Student: How can a nanobody grip a surface made mostly of strands, where oily and aromatic side chains lie among polar and charged ones? The target is a minor capsid protein from Bacillaceae.

Target: MDFLDRMMDYIEANVSLYKPMRVGILGDGDSIAIRPTPGTPPDGYLAGGRLRNYPFQILTQHSNAGVAYQTLETITKAIDGLENRAIVSSDGSFVFVKCEVYTTPNFVEVTSQGHHVYTAIYQAELLIEKEV

Starting nanobody: QVQLQESGGGLVQPGGSLRLSCAASGSTSRIIIMGWYRQVPGKERELVATISNEGKTIFADSARGRFTISRGNAKNTVYLQMNNLKPEDTAVYYCWSLEASISGDETWGQGTQVTVSS

Folding the sequences together gives this model.
């Protein structure tokens, strides 16, 4: 299902970013990534009936710590509390119910090349057909 | 490395209660979320409840109102209080944790059996 791609589209349309976001892993240098939390199944975790809990994270990496942090904070404000189909699937694979920040932006590390990394965790609720 | 050890599972009658505990050990300073999932043989693993370092909680619909989740004093322990247990709550319950890392490190416990039957 295309949830992360549609969430990325929403963020890029509503937030001024220093780099285009990537689905998956951080790139070298200044970078922004969005991905499921590790080990999350492709359609998220079963949470009852057609409801799926989809934990995902966004990571910001930048040579300036303030930019990495502030970018992630701005993204968080844009997506925390989204509801009622604010994110629309292009292929009908999911119906968006809501998204909430679960862990606010926090420091991860400084890379060997001097880039500061921050992350935040979000929980999305999605409705998906039971065909697994 | 993070290691998780569950305890508190067992056999209980319908309507009864159990409290599950999970202790995290090893490199625990980067854990940002802990919680519980469950699995019935032949079915996919299901969310039960999670709790963040900031105290925010998420519950599956099946758990909401009957279960509570809390953290211990050192924040390396998570508890699941399960009340008004039903036969459909019978499963292996797994502790789970997530670290704040670039590689995204999650850890699963070995599981503890909860059986609800007359």
């Amino acid at each position: 299902m295309d949830f992360l791609d549609r969430m990325m589209d929403y963020i890029e349309a509503n937030v001024s970013l220093y780099k285009p976001m990537r689905v998956g892993i951080l790139g070298d240098g200044d970078s922004i990534a969005i991905r499921p939390t590790p080990g999350t199944p492709p359609d998220g975790y079963l949470a009852g009936g057609r409801l799926r809990n989809y934990p995902f994270q966004i990571l910001t990496q930048h040579s300036n710590a303030g930019v990495a942090y502030q970018t992630l904070e701005t993204i968080t404000k844009a997506i925390d509390g989204l509801e009622n189909r604010a994110i629309v699937s292009s292929d009908g694979s999911f119906v968006f119910v809501k998204c909430e920040v679960y862990t606010t932006p926090n420091f991860v590390e400084v890379t060997s090349q001097g880039h500061h990394v921050y992350t935040a965790i979000y929980q999305a609720e999605l409705l998906i057909e039971k065909e697994v | 490395q993070v290691q998780l050890q569950e305890s508190g599972g067992g056999l209980v009658q319908p309507g009864g209660s159990l409290r599950l505990s999970c202790a995290a050990s090893g490199s625990t300073s980067r854990i940002i979320i802990m919680g519980w999932y469950r699995q019935v043989p032949g079915k996919e693993r299901e969310l039960v409840a999670t709790i963040s370092n900031e105290g925010k909680t998420i519950f599956a619909d099946s758990a909401r109102g009957r279960f509570t989740i809390s953290r211990g004093n050192a924040k390396n322990t998570v508890y699941l209080q399960m009340n008004n247990l039903k036969p459909e709550d019978t499963a292996v319950y797994y502790c789970w944790s997530l670290e704040a890392s670039i590689s995204g490190d999650e850890t699963w416990g070995q599981g503890t059996q909860v059986t609800v039957s007359s």

Tutor: It must cover the oily patches without stranding polar groups. Every structure and effect here is computed, and none is measured. Numbering runs sequentially along each chain, without an antibody scheme.

Student: The starting nanobody has no reliable pose, so its contacts are unknown. What does I102->H in CDR3 do?

Tutor: It is predicted to weaken binding. The pose stays uncertain, so no contact explains why.

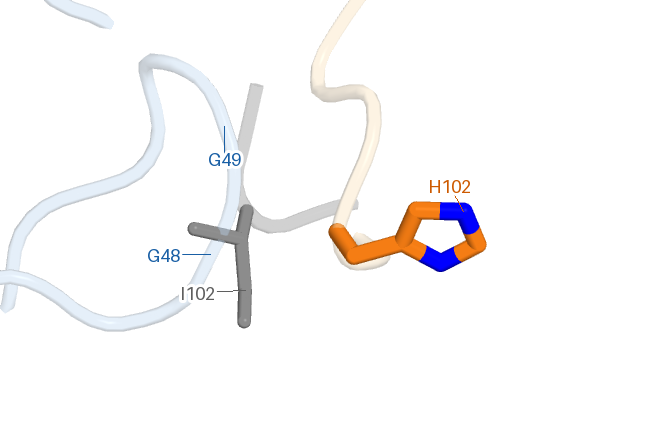
I102->H near target G48 and G49, with the old binder overlaid on the new pose, the old side chain gray, the new orange and the target blue. These views use one predicted model apiece and draw its polar contacts as dashes; a bond that most other predictions lack is treated as absent in the text.

Student: And G104->N, in the same unplaced loop?

Tutor: The modelled interaction gets weaker, again without a trustworthy pose to interpret.

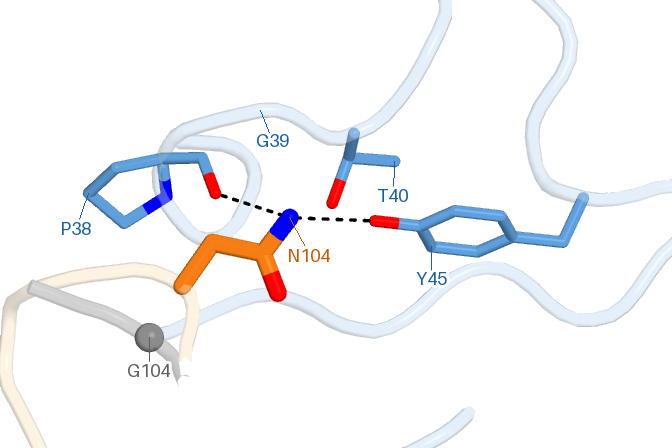
G104->N near target P38, G39, T40 and Y45, with the old binder overlaid on the new pose.

Student: What about A100->L, also in CDR3 and without known contacts?

Tutor: This change is predicted to strengthen binding, and the mutant becomes the parent sequence. Leucine rests against target N106 and V108, probably reaching strand surface that alanine is too short to cover.

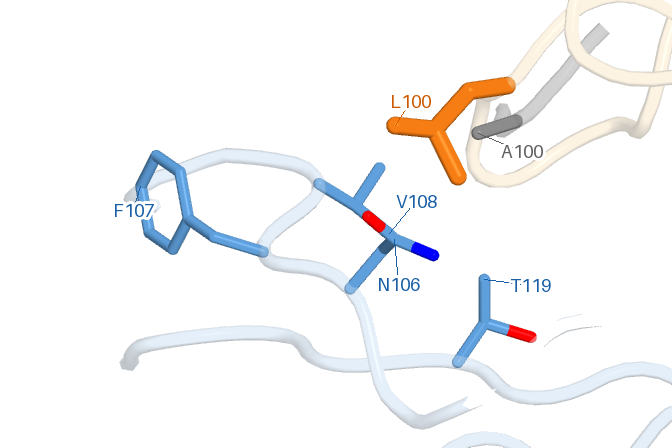
A100->L with target N106, F107, V108 and T119.

Student: CDR3's E106 only grazes target P38, G39 and Y45. How does E106->Y fare?

Tutor: The modelled interaction gets much stronger, so the tyrosine stays. It lies against target P38 and G39, a loop stretch that offers no charge to a glutamate but plausibly suits a flat ring. Binder L98 also gains contact with target T37, while binder E54 stops packing against target T104.

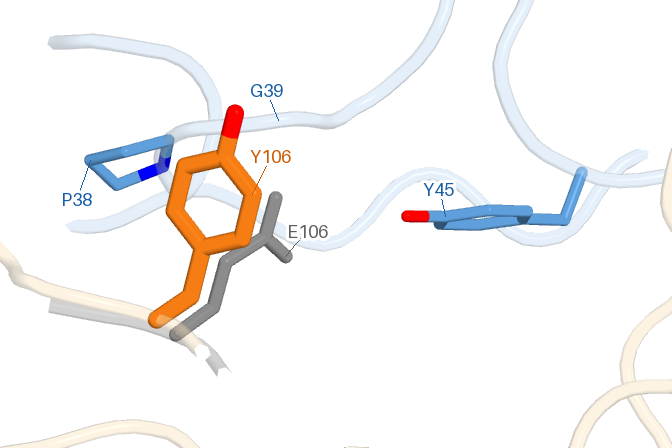
E106->Y with target P38, G39 and Y45.

Student: Binder G104 now brushes target R35 and P38. What happens with G104->Y?

Tutor: It is predicted to destabilize the complex greatly. The ring does meet target P38 and Q57, but the loop may need glycine's small size or backbone freedom more than extra contact.

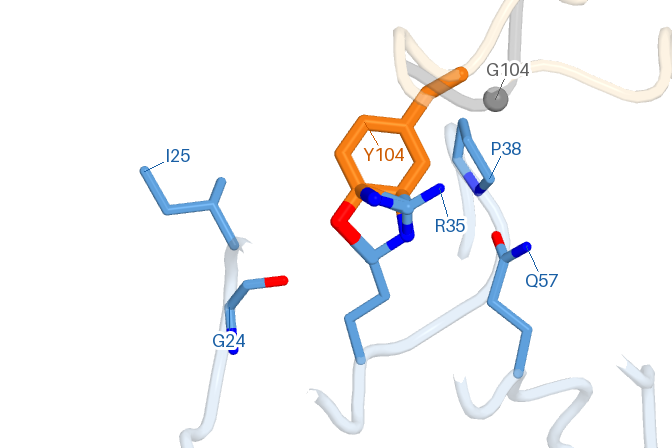
G104->Y with target G24, I25, R35, P38 and Q57.

Student: In CDR1, I32 sits against target T103. What about I32->F?

Tutor: That is predicted to stabilize the complex, and it joins the parent sequence. Phenylalanine spans target T103, N106, T119 and I121, suggesting that a broad ring covers these strands better. Binder W96 picks up target T37 and binder L98 picks up P38, though binder I33 loses T103.

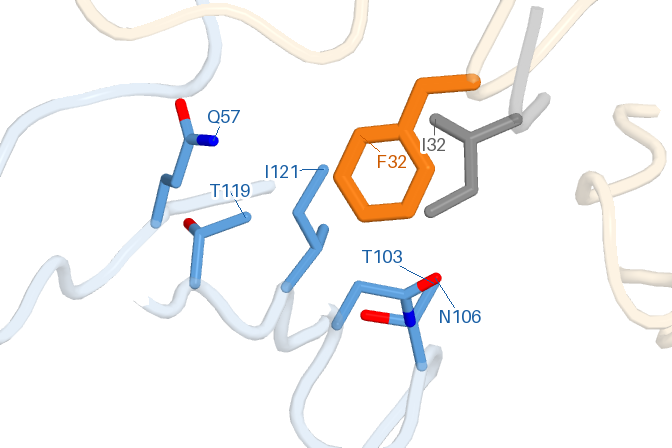
I32->F with target Q57, T103, N106, T119 and I121.

Student: Its neighbor I33 contacts target Y102 and I121. And I33->W?

Tutor: Binding is predicted to weaken sharply, and the pose becomes unreliable. The indole may be too bulky for the space isoleucine fills.

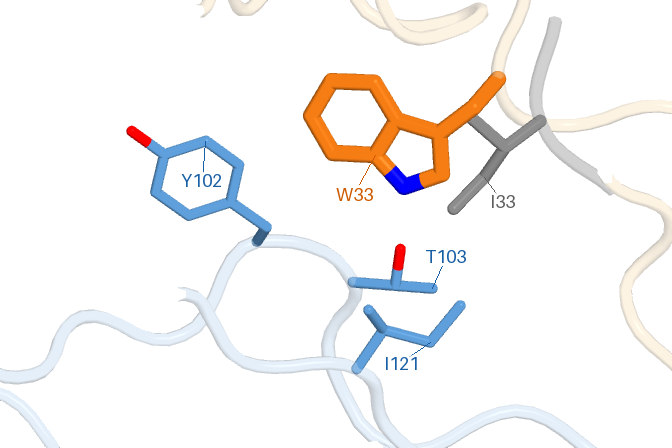
I33->W with target Y102, T103 and I121.

Student: What does F32->Q do, replacing the ring over target T103, N106, T119 and I121?

Tutor: The modelled interaction gets weaker. Glutamine touches and hydrogen-bonds to target T103 but gives up the rest. Binder I33 regains T103, and binder L98 loses target P38. A hydrogen bond apparently cannot replace the ring's coverage.

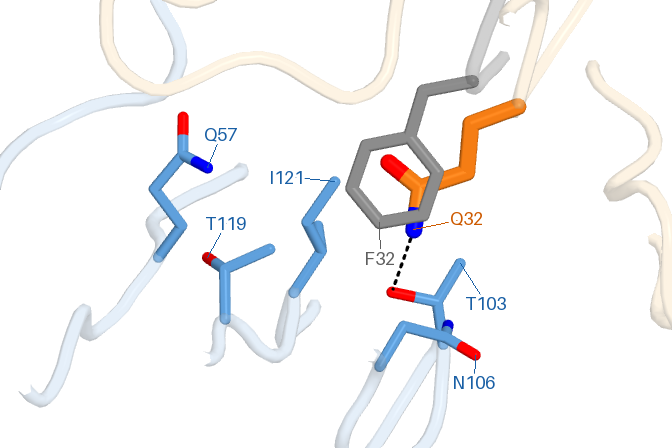
F32->Q with target Q57, T103, N106, T119 and I121.

Student: Back at binder G104, lightly touching target R35 and P38, what about G104->W?

Tutor: It is predicted to weaken binding severely. Tryptophan lies along target R35, P36, T37 and P38, but binder F32 loses target T119, binder Y37 loses target Y45, and binder E44 loses its salt bridge to target R52. Accommodating the ring seems to shift the wider interface.

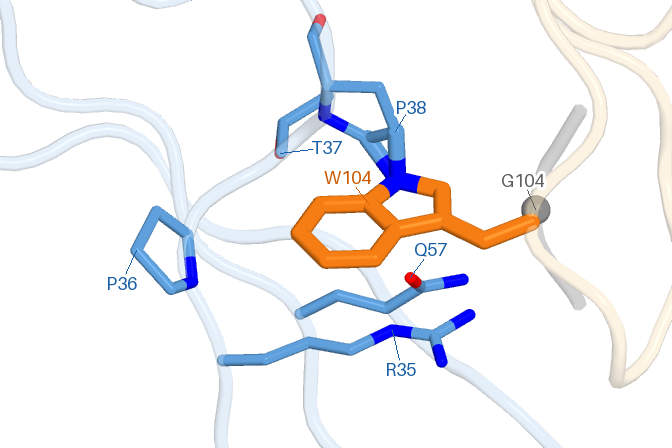
G104->W with target R35, P36, T37, P38 and Q57.

Student: Binder L100 currently leans on target N106. How does L100->I compare?

Tutor: The complex is predicted to be destabilized. Isoleucine reaches target V108 and T119 as well as N106, so the contacts don't explain the loss. Branching next to the backbone may suit this loop less well.

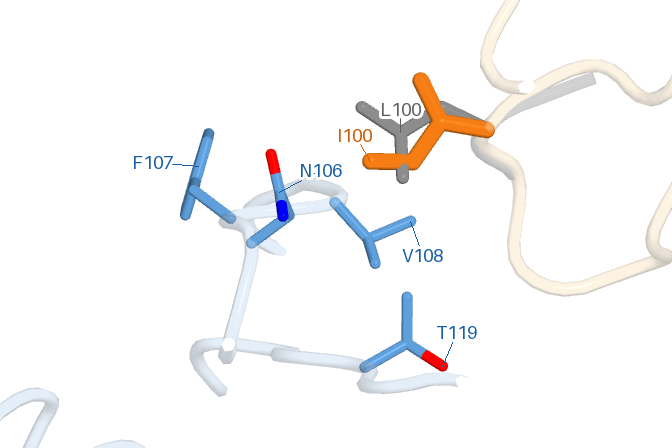
L100->I with target N106, F107, V108 and T119.

Student: In CDR2, T50 hydrogen-bonds to target Y102 through both backbone and side chain. What follows from T50->N?

Tutor: The modelled interaction gets far weaker. Only the backbone bond survives. Asparagine is polar too, but its amide probably cannot sit where threonine's hydroxyl does.

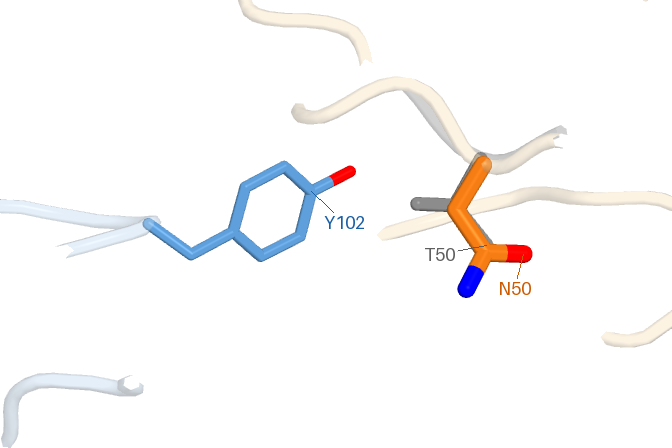
T50->N with target Y102.

Student: CDR2's E54 hydrogen-bonds to target T104, including its backbone, and to N106. What about E54->P?

Tutor: Predicted binding is essentially unchanged, and the parent sequence keeps glutamate. Proline makes no lasting target contact, and binder F32 loses target T119. Perhaps those hydrogen bonds gain little over bonds to water, or proline's rigidity compensates.

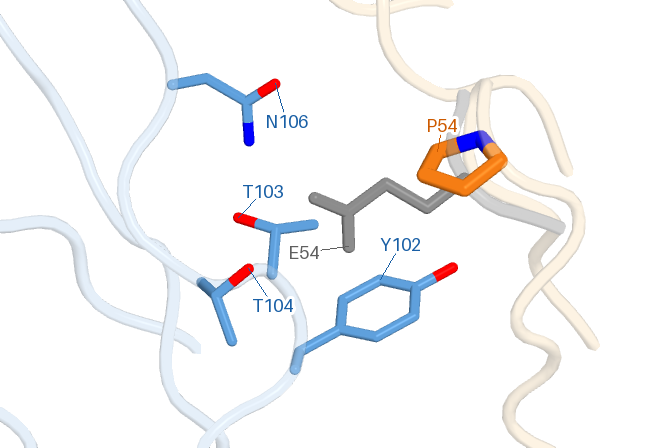
E54->P with target Y102, T103, T104 and N106.

Student: Binder I102 now packs against target E109 and V117, while its backbone bonds to target R35. And I102->N?

Tutor: This is predicted to weaken binding. The backbone bond remains, but the packing goes. The position seems to prefer a nonpolar side chain, which would also fit the earlier histidine result.

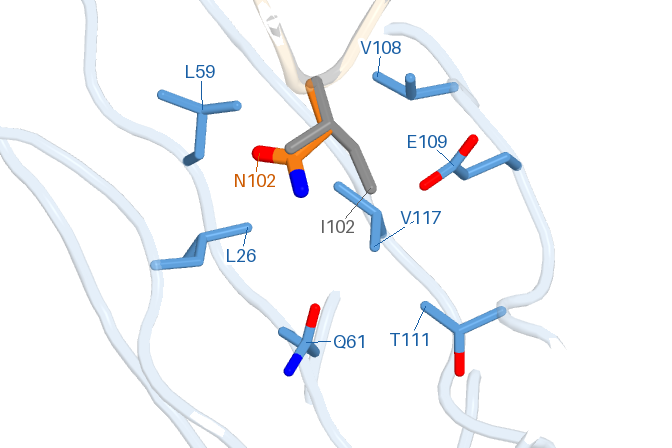
I102->N with target L26, L59, Q61, V108, E109, T111 and V117.

Student: What if L100->A undoes the earlier change, removing the leucine on target N106?

Tutor: The mutant is predicted to destabilize the complex considerably. Alanine only skims target V108, although binder I33 regains target T103. Taken with isoleucine, this suggests that both leucine's reach and its shape matter.

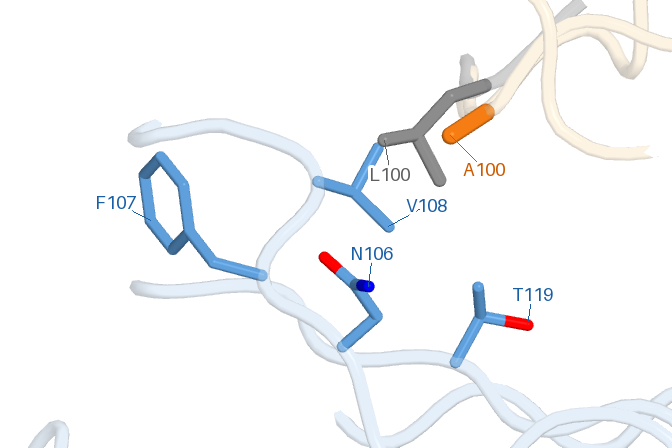
L100->A with target N106, F107, V108 and T119.

Student: And G104->M, a flexible chain where binder glycine just grazes target R35 and P38?

Tutor: The modelled interaction gets much weaker. Methionine meets target P38 and Q57, and binder I33 regains T103, but framework residues E46 and W108 lose target L46 and Y45, respectively. Every replacement tried here fares worse, consistent with a need for glycine's compactness or flexibility.

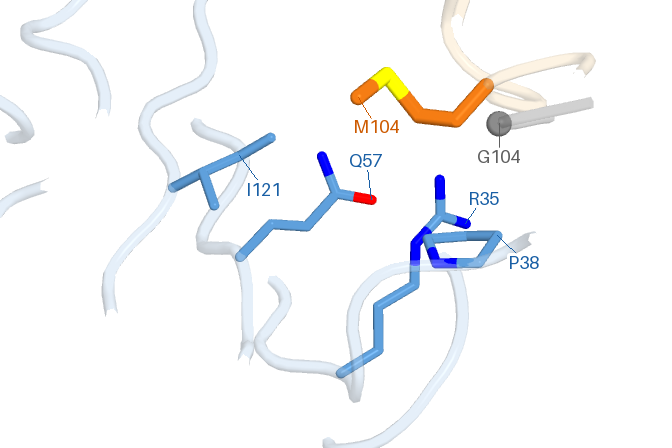
G104->M with target R35, P38, Q57 and I121.

Student: Which design comes out best overall?

Tutor: The one carrying I32->F/A100->L/E106->Y. It is predicted to bind far more strongly than the start, with a confidently modelled interface.

Final nanobody: QVQLQESGGGLVQPGGSLRLSCAASGSTSRIFIMGWYRQVPGKERELVATISNEGKTIFADSARGRFTISRGNAKNTVYLQMNNLKPEDTAVYYCWSLELSISGDYTWGQGTQVTVSS

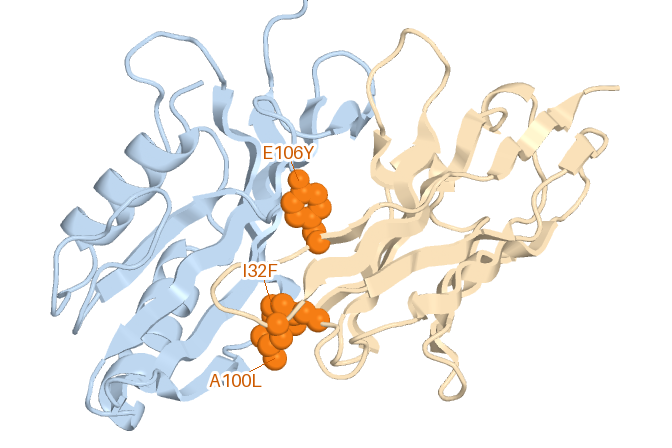
The whole final complex, with the target pale blue, the binder pale orange and side chains that differ from the start as orange spheres.

Student: So what does this target want from a binder?

Tutor: The predictions favor well-fitted packing. On the binder, that means phenylalanine at 32 across the strands around target T103 and I121, leucine at 100 against target N106, and tyrosine at 106 over target P38 and G39. They also favor keeping isoleucine at binder positions 33 and 102, and threonine at 50 to hydrogen-bond with target Y102, which much of CDR2 surrounds. Framework contacts with target Y45, L46 and R52 extend the modelled interface, though no mutant changes those binder residues. Binder position 54 tolerates proline.

The things to avoid are replacing glycine at binder 104, tryptophan at 33, polar substitutes at 32 or 102, asparagine at 50, and a shorter or differently branched side chain at 100. Added contacts seem to help only when the rest of the interface can accommodate them.